Edits to an antibody Fv against a Knr4/Smi1-like domain-containing protein

The target is a Knr4/Smi1-like domain-containing protein from an unclassified Nostoc.

Target sequence (residues cited without a prefix): MEFRKKFEMMTEKLQANRNVKIIKLAFNRQATEKELVMARNYANRELPTEVERFFREMNGFSMEWEHTIEAIKEDDDSDKGYINILPIQEIFRDWKNTTWFDTGDAEEYKGVLPMDFFIPEACAAFYQHPEQELQNTIYYHYFGEDLLNTRYTFLEYIDRLIEARGYFYWIHTLCNGFEENLTVEGFRRKMPLIFDDYNDHLFHPISAG

Starting Fv (heavy chain H: and light chain L:, each numbered sequentially): VH: DVQLQESGPSLVKPSQTLSLTCSVTGDSVASGQWSWIRKFPGNRLEYMGFVLYDGYTRYNPSLKSRISITRDTSKNQYYLDLNSVTTEDTATYYCANLGFGYWGQGTLVTVSA VL: DIVLTQSPATLSVTPGNSVSLSCRASQSVSYRLHWYQQKSHESPRLLIKYANRLLSGIPSRFSGSGSGTDFTLSINSVETEDFGMYFCQQRYDHYKTFGGGTKLEIK

In silico complex, binder last:
Amino acid sequence: MEFRKKFEMMTEKLQANRNVKIIKLAFNRQATEKELVMARNYANRELPTEVERFFREMNGFSMEWEHTIEAIKEDDDSDKGYINILPIQEIFRDWKNTTWFDTGDAEEYKGVLPMDFFIPEACAAFYQHPEQELQNTIYYHYFGEDLLNTRYTFLEYIDRLIEARGYFYWIHTLCNGFEENLTVEGFRRKMPLIFDDYNDHLFHPISAG
Amino acid sequence: DVQLQESGPSLVKPSQTLSLTCSVTGDSVASGQWSWIRKFPGNRLEYMGFVLYDGYTRYNPSLKSRISITRDTSKNQYYLDLNSVTTEDTATYYCANLGFGYWGQGTLVTVSA
Amino acid sequence: DIVLTQSPATLSVTPGNSVSLSCRASQSVSYRLHWYQQKSHESPRLLIKYANRLLSGIPSRFSGSGSGTDFTLSINSVETEDFGMYFCQQRYDHYKTFGGGTKLEIK
């Protein structure tokens, strides 16, 4: 299990890190063939190979942790990391009344399929507007406001998620227009203090083409 | 069409809790994203916070220790509670959706002894 | 905290003339700036999202421009119903800060 082992290694490093306290940790069971069929039926196509492989190894994953470094503690979510990868059969459905609503001018939000639902107000998502093809890149969505194509594939997102350990709003580092955002400033300042093996080279937006 | 209407006391004494109700019609509180904004004398606007469909809240950090936003889906209402008010909390209070495309008409709350 | 400074505080104009209202942010907010109008005894009304996206139903004489720290709301050929307060708001962080407003009044 290639993906499962990567997540296990990440969580073992977190458990051994004296600057980190794990609050919640759960590895989900493997997706069943029926659950994969439900997702393919919603998408009306085969899913990317690496997506199906991931969920065949584990059908979701959740983790919450906080750092214990008093010098940088703010006593809010910026002290924490969150991962909430949903089961595949929960991702591929109509998300009316969660990510999109009948109110407003937000037709494009109908395509949001939350994948990493790390906080109730925002997610990393697959994207498929009704009657259109599933997109091959991961989107960032802040509910009711932002919908941004990160231009990273699922595999590239997962590799970065593991390196970021799901740190609070780390996905903003992958989004154009967030370079001066307080979440990105906080990420770049705190991550090297919490983690000795922090690699800054992964965390940048892809230039719009 | 979505309509929002604020209700509550127009006068509150210092140190008390200011409590307001927003009544929503044309949409369900259980399915929306709902916020509170206030306008001070002198025309300064301040975003206060929101509540989501599942009860999740996020508040303006300047108000975090004093503010609570809740909802009652059976009444199709959401609420503002602001604790330990002072005369500096005198303002017109608005309910609005999170995108700020729909606003209530506002209610003036005066905080005085 | 991000501070939005609107200028001028008051702008007097004869109907038919064009005006520009300024909003300056203390740090970059990228394009995440909205404009609102508030007439006397009315609720605020969203005019423009994301610096330059005019909402449906808003007259085409309104337009927005800018990014980063400097933003402008323009009204081409001001009409009598346009007088009132105009606010900018940043949506870059969770504070969602408003500017102090510009009062547009008849000359």

All structures and outcomes described here are model predictions, and none has been tested by experiment.

1. The first step changes H:Ser31 to Gly and H:Tyr53 to Phe, and the predicted effect on binding is unfavorable. The serine, in CDR-H1, rests against Asn97, and the tyrosine, in CDR-H2, against Thr98. Both edits remove a hydroxyl, but the variant cannot be placed reliably on the target, and neither can be singled out.

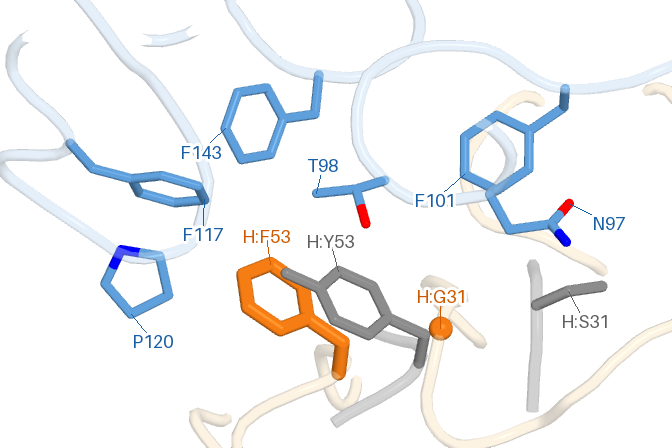
H:Tyr53 to Phe and H:Ser31 to Gly near Asn97, Thr98 and Pro120, with old side chains gray, new ones orange and target residues blue. The close-ups each come from a single predicted structure, whose polar contacts are dashed; some don't hold up in repeat predictions, and the text doesn't count them.

2. The variant with H:Tyr56 to Val and L:Ser28 to Thr is predicted to bind worse. The tyrosine lies against Pro120 and Glu121, a surface that valine may be too short to reach. The serine's hydrogen bond to Glu180 uses its backbone, which threonine shares. The new pose is uncertain.

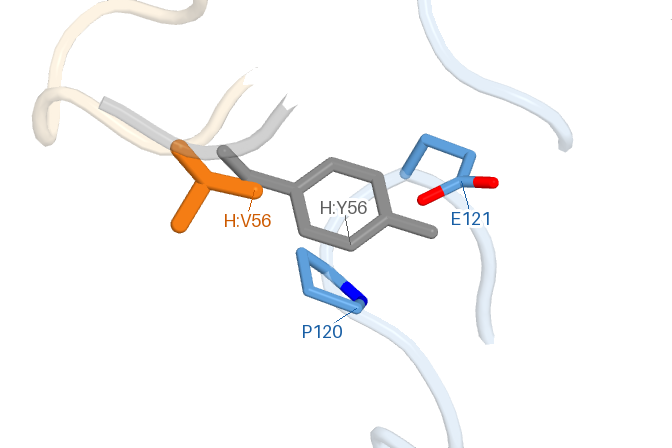
H:Tyr56 to Val, with Pro120 and Glu121.

3. For L:Arg32 to Asp, the computed change in binding is a large decrease. This CDR-L1 arginine forms a salt bridge with Asp146 and leans on Phe178. No dependable pose emerges, but aspartate probably sets like charges together while offering the aromatic ring little surface.

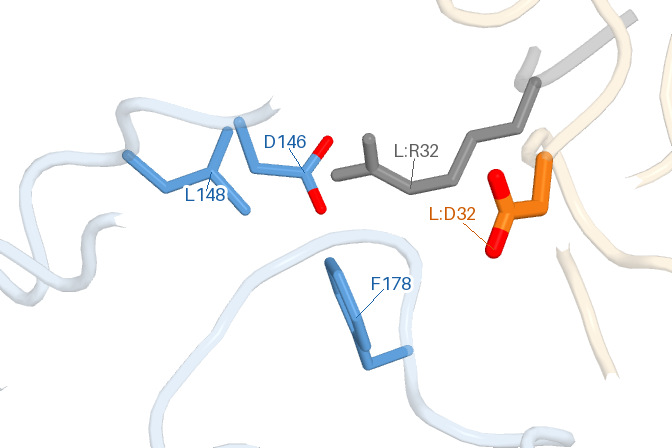
L:Arg32 to Asp, with Asp146, Leu148 and Phe178.

4. Changing L:Asp93 to Glu has a favorable predicted effect, and the edit is kept. The CDR-L3 aspartate only grazes Leu182, whereas glutamate packs against it and hydrogen-bonds to its backbone, presumably thanks to the extra methylene. Elsewhere, H:Tyr53 gains contact with Phe143 and a hydrogen bond to the Pro120 backbone, while L:His94 leaves Tyr142.

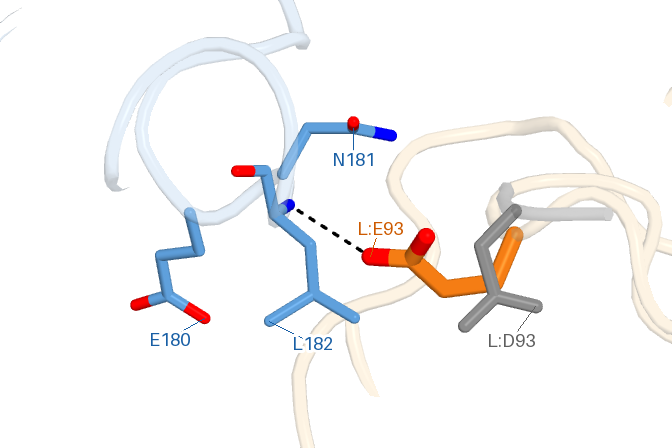
L:Asp93 to Glu, with Glu180, Asn181 and Leu182.

5. The L:Tyr92 to Phe variant is expected to bind far worse than the best design so far. This CDR-L3 tyrosine nestles against Gly177, Phe178, Glu180 and Asn181, hydrogen-bonding to the backbone of that loop. Removing just the hydroxyl leaves no trustworthy pose, which suggests that these bonds anchor the complex.

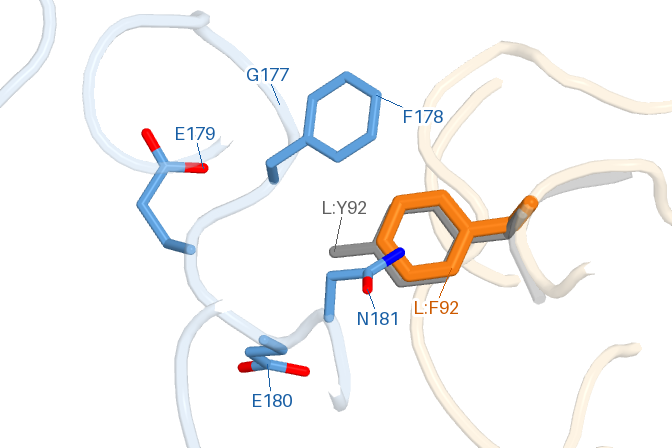
L:Tyr92 to Phe, with the target loop from Gly177 to Asn181.

6. With H:Gly32 to Trp and L:Glu93 to Trp, modelled binding falls sharply. The glycine just brushes Phe101, and the glutamate holds the Leu182 backbone. Tryptophan cannot accept that hydrogen bond as a carboxylate does, and its bulk might crowd either site, though the model settles on no pose.

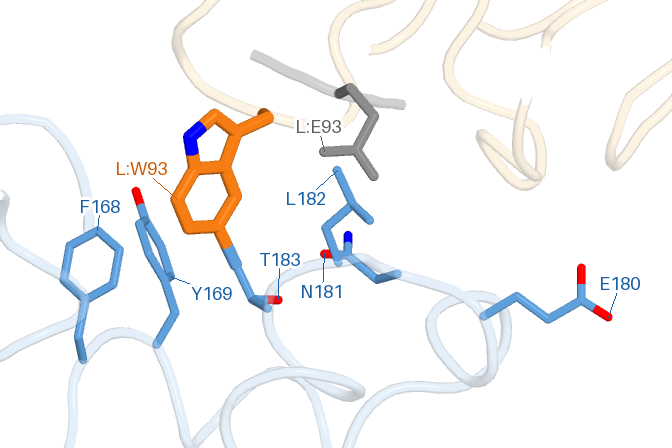
L:Glu93 to Trp, with Tyr169, Asn181 and Leu182.

7. Pairing H:Gln33 to Leu with L:Tyr92 to His has a strongly unfavorable predicted effect. The glutamine contacts Phe143 and hydrogen-bonds to its backbone, a bond leucine's side chain cannot make. Histidine is polar but probably too short to replace the tyrosine hydroxyl. Placement is unreliable, and either edit could be responsible.

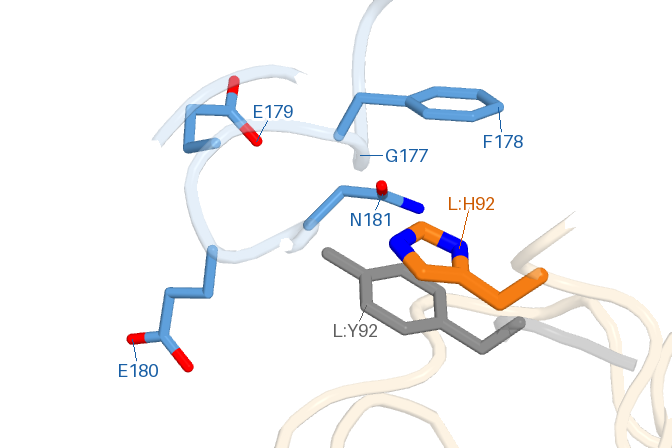
L:Tyr92 to His, with Gly177, Phe178, Glu180 and Asn181.

8. The variant carrying H:Tyr53 to Asp and H:Arg58 to Tyr is predicted to bind much worse. The original tyrosine touches Thr98 and Phe143 and bonds to the Pro120 backbone, while the arginine pairs with Glu121. Although no clear pose results, CDR-H2 plausibly suffers from losing both this ring and a complementary charge.

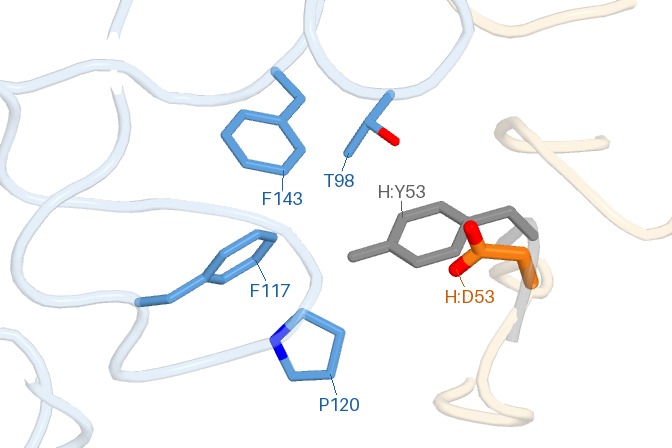
H:Tyr53 to Asp, with the variant laid onto the earlier design's pose beside Thr98, Phe117, Pro120 and Phe143.

9. For H:Gly101 to Asn, the computed change in binding is an increase, and the edit is carried forward. The CDR-H3 glycine has no stable contact, and asparagine only skims Thr103. Meanwhile H:Gln33 and H:Tyr53 stop packing against Phe143, and L:Lys96 loses its salt bridge with Glu145. The contacts do not explain the gain.

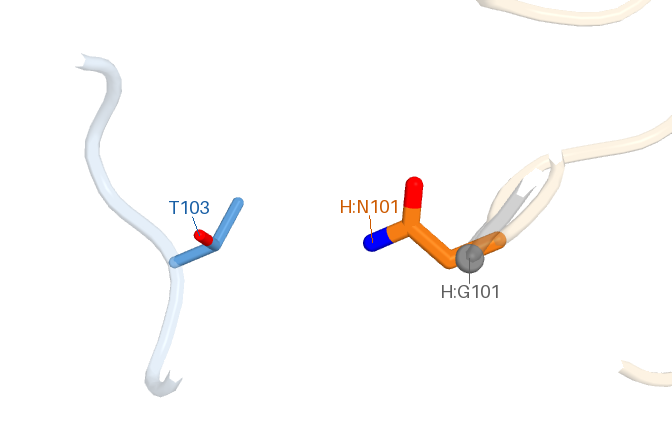
H:Gly101 to Asn, with Thr103.

10. The predicted effect of H:Arg58 to Gln with L:Tyr92 to Trp is strongly unfavorable. Glutamine lacks the charge for the salt bridge to Glu121, and tryptophan puts a larger ring, without a hydroxyl, where tyrosine fits the Gly177 to Asn181 loop. Either could account for the absence of a well-defined pose.

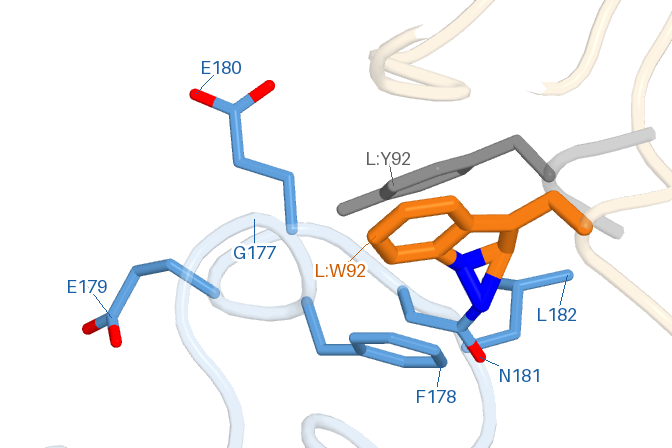
L:Tyr92 to Trp, with target residues Gly177 to Leu182.

11. The variant with L:Arg32 to Met and L:Leu55 to His is expected to bind far worse. Methionine cannot make arginine's salt bridge with Asp146 and may offer too little packing near Phe178 in return. The leucine, in CDR-L2, hardly meets Asp105. The pose is uncertain, and the two effects cannot be separated.

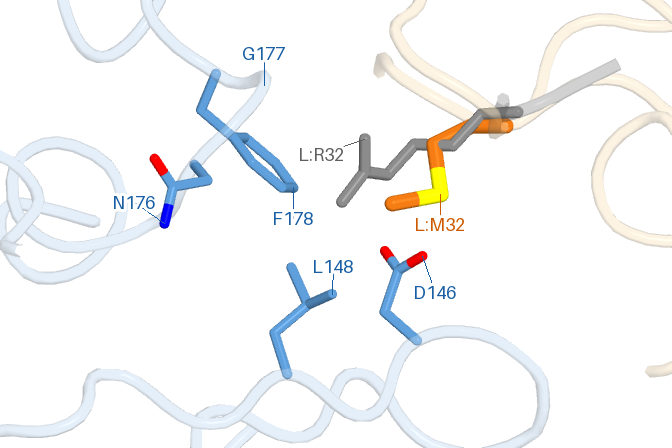
L:Arg32 to Met, with Asp146, Leu148 and Phe178.

12. With H:Ser31 to Val and L:Ser30 to Leu, computed binding drops steeply. The first serine sits against Asn97, and the second barely reaches Gly177. Branched hydrocarbon side chains may suit these polar surroundings poorly, but without a credible pose the cause remains open.

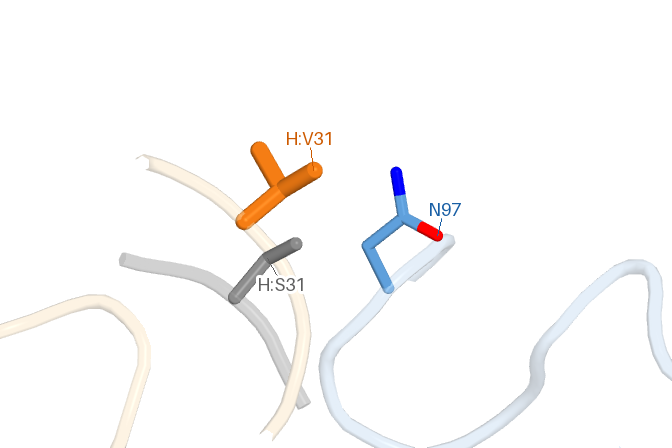
H:Ser31 to Val, with Asn97.

13. Combining L:Ser30 to Tyr with L:Arg32 to Phe has a favorable predicted effect, and both edits are retained. Tyrosine extends a marginal contact into packing against Asn176 and Gly177. Phenylalanine gives up the salt bridge but lies against Asp146, Leu148 and Phe178. L:Tyr50 also gains a hydrogen bond to Asp146, and H:Leu98 meets Phe143 and Gly144. Broad aromatic packing apparently can replace the charge pair, although neither edit is tried alone.

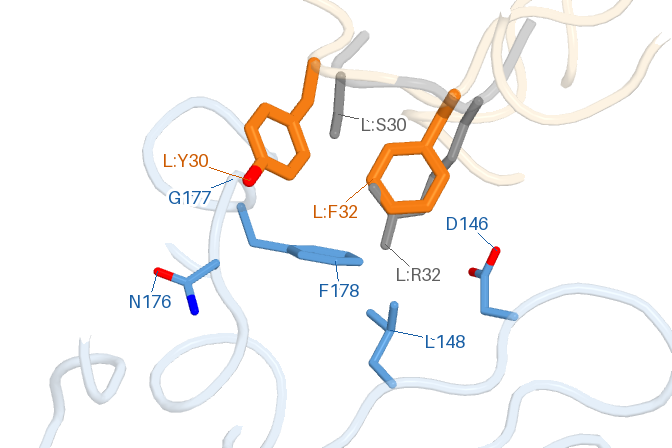
L:Arg32 to Phe and L:Ser30 to Tyr, with Asp146, Leu148, Asn176, Gly177 and Phe178.

14. The variant with H:Gly32 to Asp and H:Leu98 to His is predicted to bind better and becomes the best design so far. Where glycine scarcely touches the target, aspartate packs against Phe101 and hydrogen-bonds to Thr103. Histidine keeps leucine's contact with Gly144 but not Phe143, and H:Phe50 leaves Glu121. The new hydrogen bond is a plausible, unisolated source of the gain.

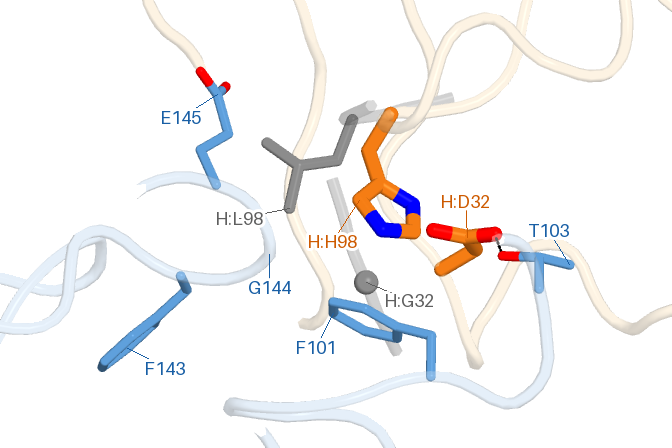
H:Leu98 to His and H:Gly32 to Asp, with Phe101, Thr103, Phe143 and Gly144.

15. For L:Tyr92 to Met, the computed change in binding is a large decrease. Methionine has neither the ring nor the hydroxyl with which tyrosine engages Gly177, Phe178, Glu180 and Asn181. Like phenylalanine, histidine and tryptophan here, it yields no reliable pose, suggesting that the site needs a hydroxyl held at tyrosine's reach.

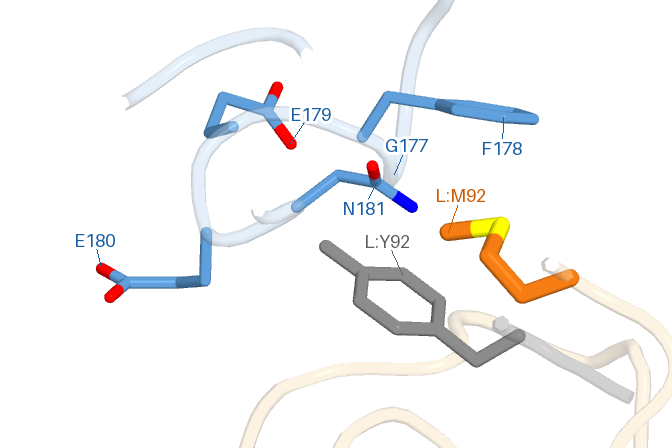
L:Tyr92 to Met, with the target loop from Gly177 to Asn181.

16. The predicted effect of H:Asp54 to Lys with L:Tyr50 to Ser is favorable, and both edits are kept. The aspartate only brushes Pro120, while the tyrosine hydrogen-bonds to Asp146 and the Glu145 backbone. Neither replacement makes a steady contact. H:Tyr53 gains packing against Phe117 and Pro120, and L:Glu93 against Asn181, but H:Tyr56 loses it at Glu121 and L:Arg91 at Glu145. The benefit may be indirect, perhaps from a charge better matched to this acidic surface.

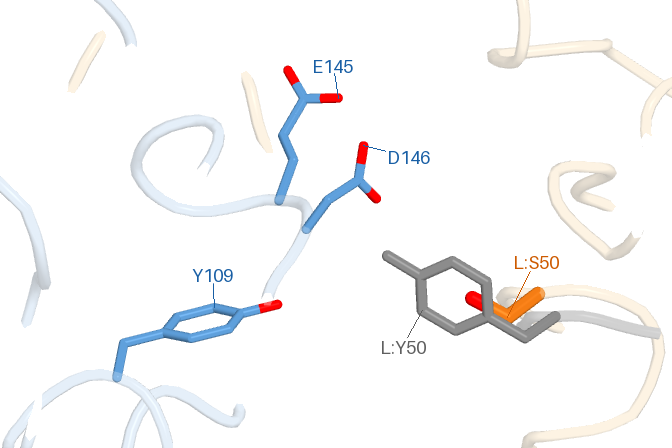
L:Tyr50 to Ser, with Tyr109, Glu145 and Asp146.

17. The H:Ser31 to Tyr variant is expected to bind far worse. Serine now lightly touches Asn97 and Phe101. Tyrosine packs against Asn97, but H:Gln33 loses its hydrogen bond to the Phe143 backbone and L:Gln27 its packing against Glu180. The ring may shift the Fv, gaining one contact at the expense of others.

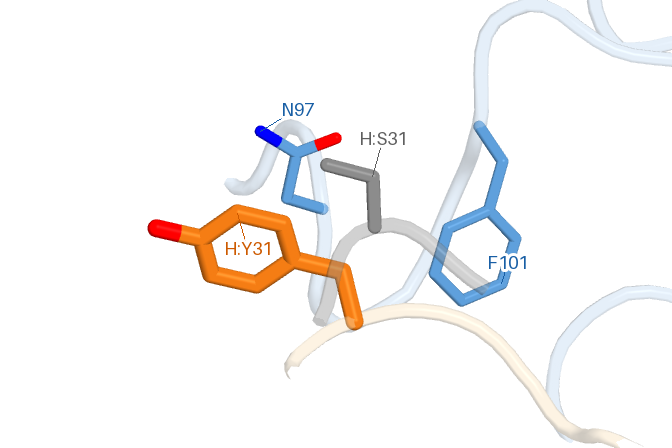
H:Ser31 to Tyr, with the old binder laid onto the new pose beside Asn97 and Phe101.

The best design overall is that of step 16, which combines the edits of steps 4, 9, 13, 14 and 16. It has a confidently modelled interface and is predicted to bind far better than the starting Fv.

Final sequence: VH: DVQLQESGPSLVKPSQTLSLTCSVTGDSVASDQWSWIRKFPGNRLEYMGFVLYKGYTRYNPSLKSRISITRDTSKNQYYLDLNSVTTEDTATYYCANHGFNYWGQGTLVTVSA VL: DIVLTQSPATLSVTPGNSVSLSCRASQSVYYFLHWYQQKSHESPRLLIKSANRLLSGIPSRFSGSGSGTDFTLSINSVETEDFGMYFCQQRYEHYKTFGGGTKLEIK

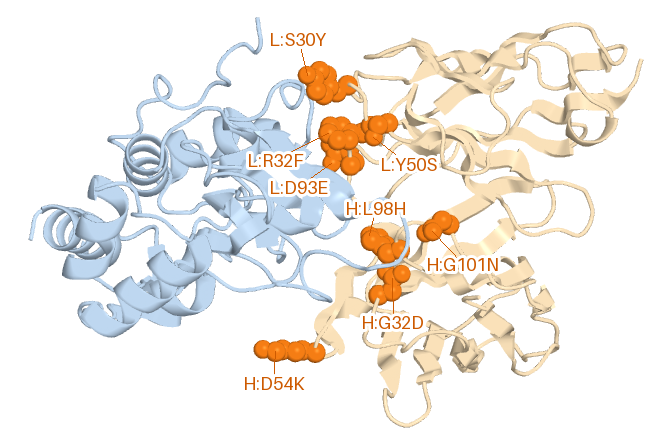
The whole final complex, with the target pale blue, the binder pale orange and side chains that differ from the start as orange spheres.

The predictions favor a binder that grips the target loop around Gly177 to Leu182, with tyrosine at L:92 and glutamate at L:93 bonding to its backbone. Beside these, they favor aromatic rings at L:30 and L:32, taken as a pair, covering Asn176, Gly177, Leu148 and Phe178. On the heavy chain, the favored design keeps tyrosines at H:53 and H:56 around Pro120, and polar side chains at H:32 (aspartate) and H:33 (glutamine) for Thr103 and the Phe143 backbone.

Positive charges meet the target's acidic residues in the final model: H:Arg58 pairs with Glu121, L:Arg91 and again L:Lys96 with Glu145, L:Lys49 with Asp105, and L:Arg53 with Asp105 and Glu108. Of these, only H:Arg58 is edited, and never alone.

The predictions argue most clearly against replacing L:Tyr92, placing aspartate at L:32, or putting a bulky ring at H:31, where every variant lacking serine fares worse. Paired edits also caution, less firmly, against removing H:Tyr53 or H:Arg58.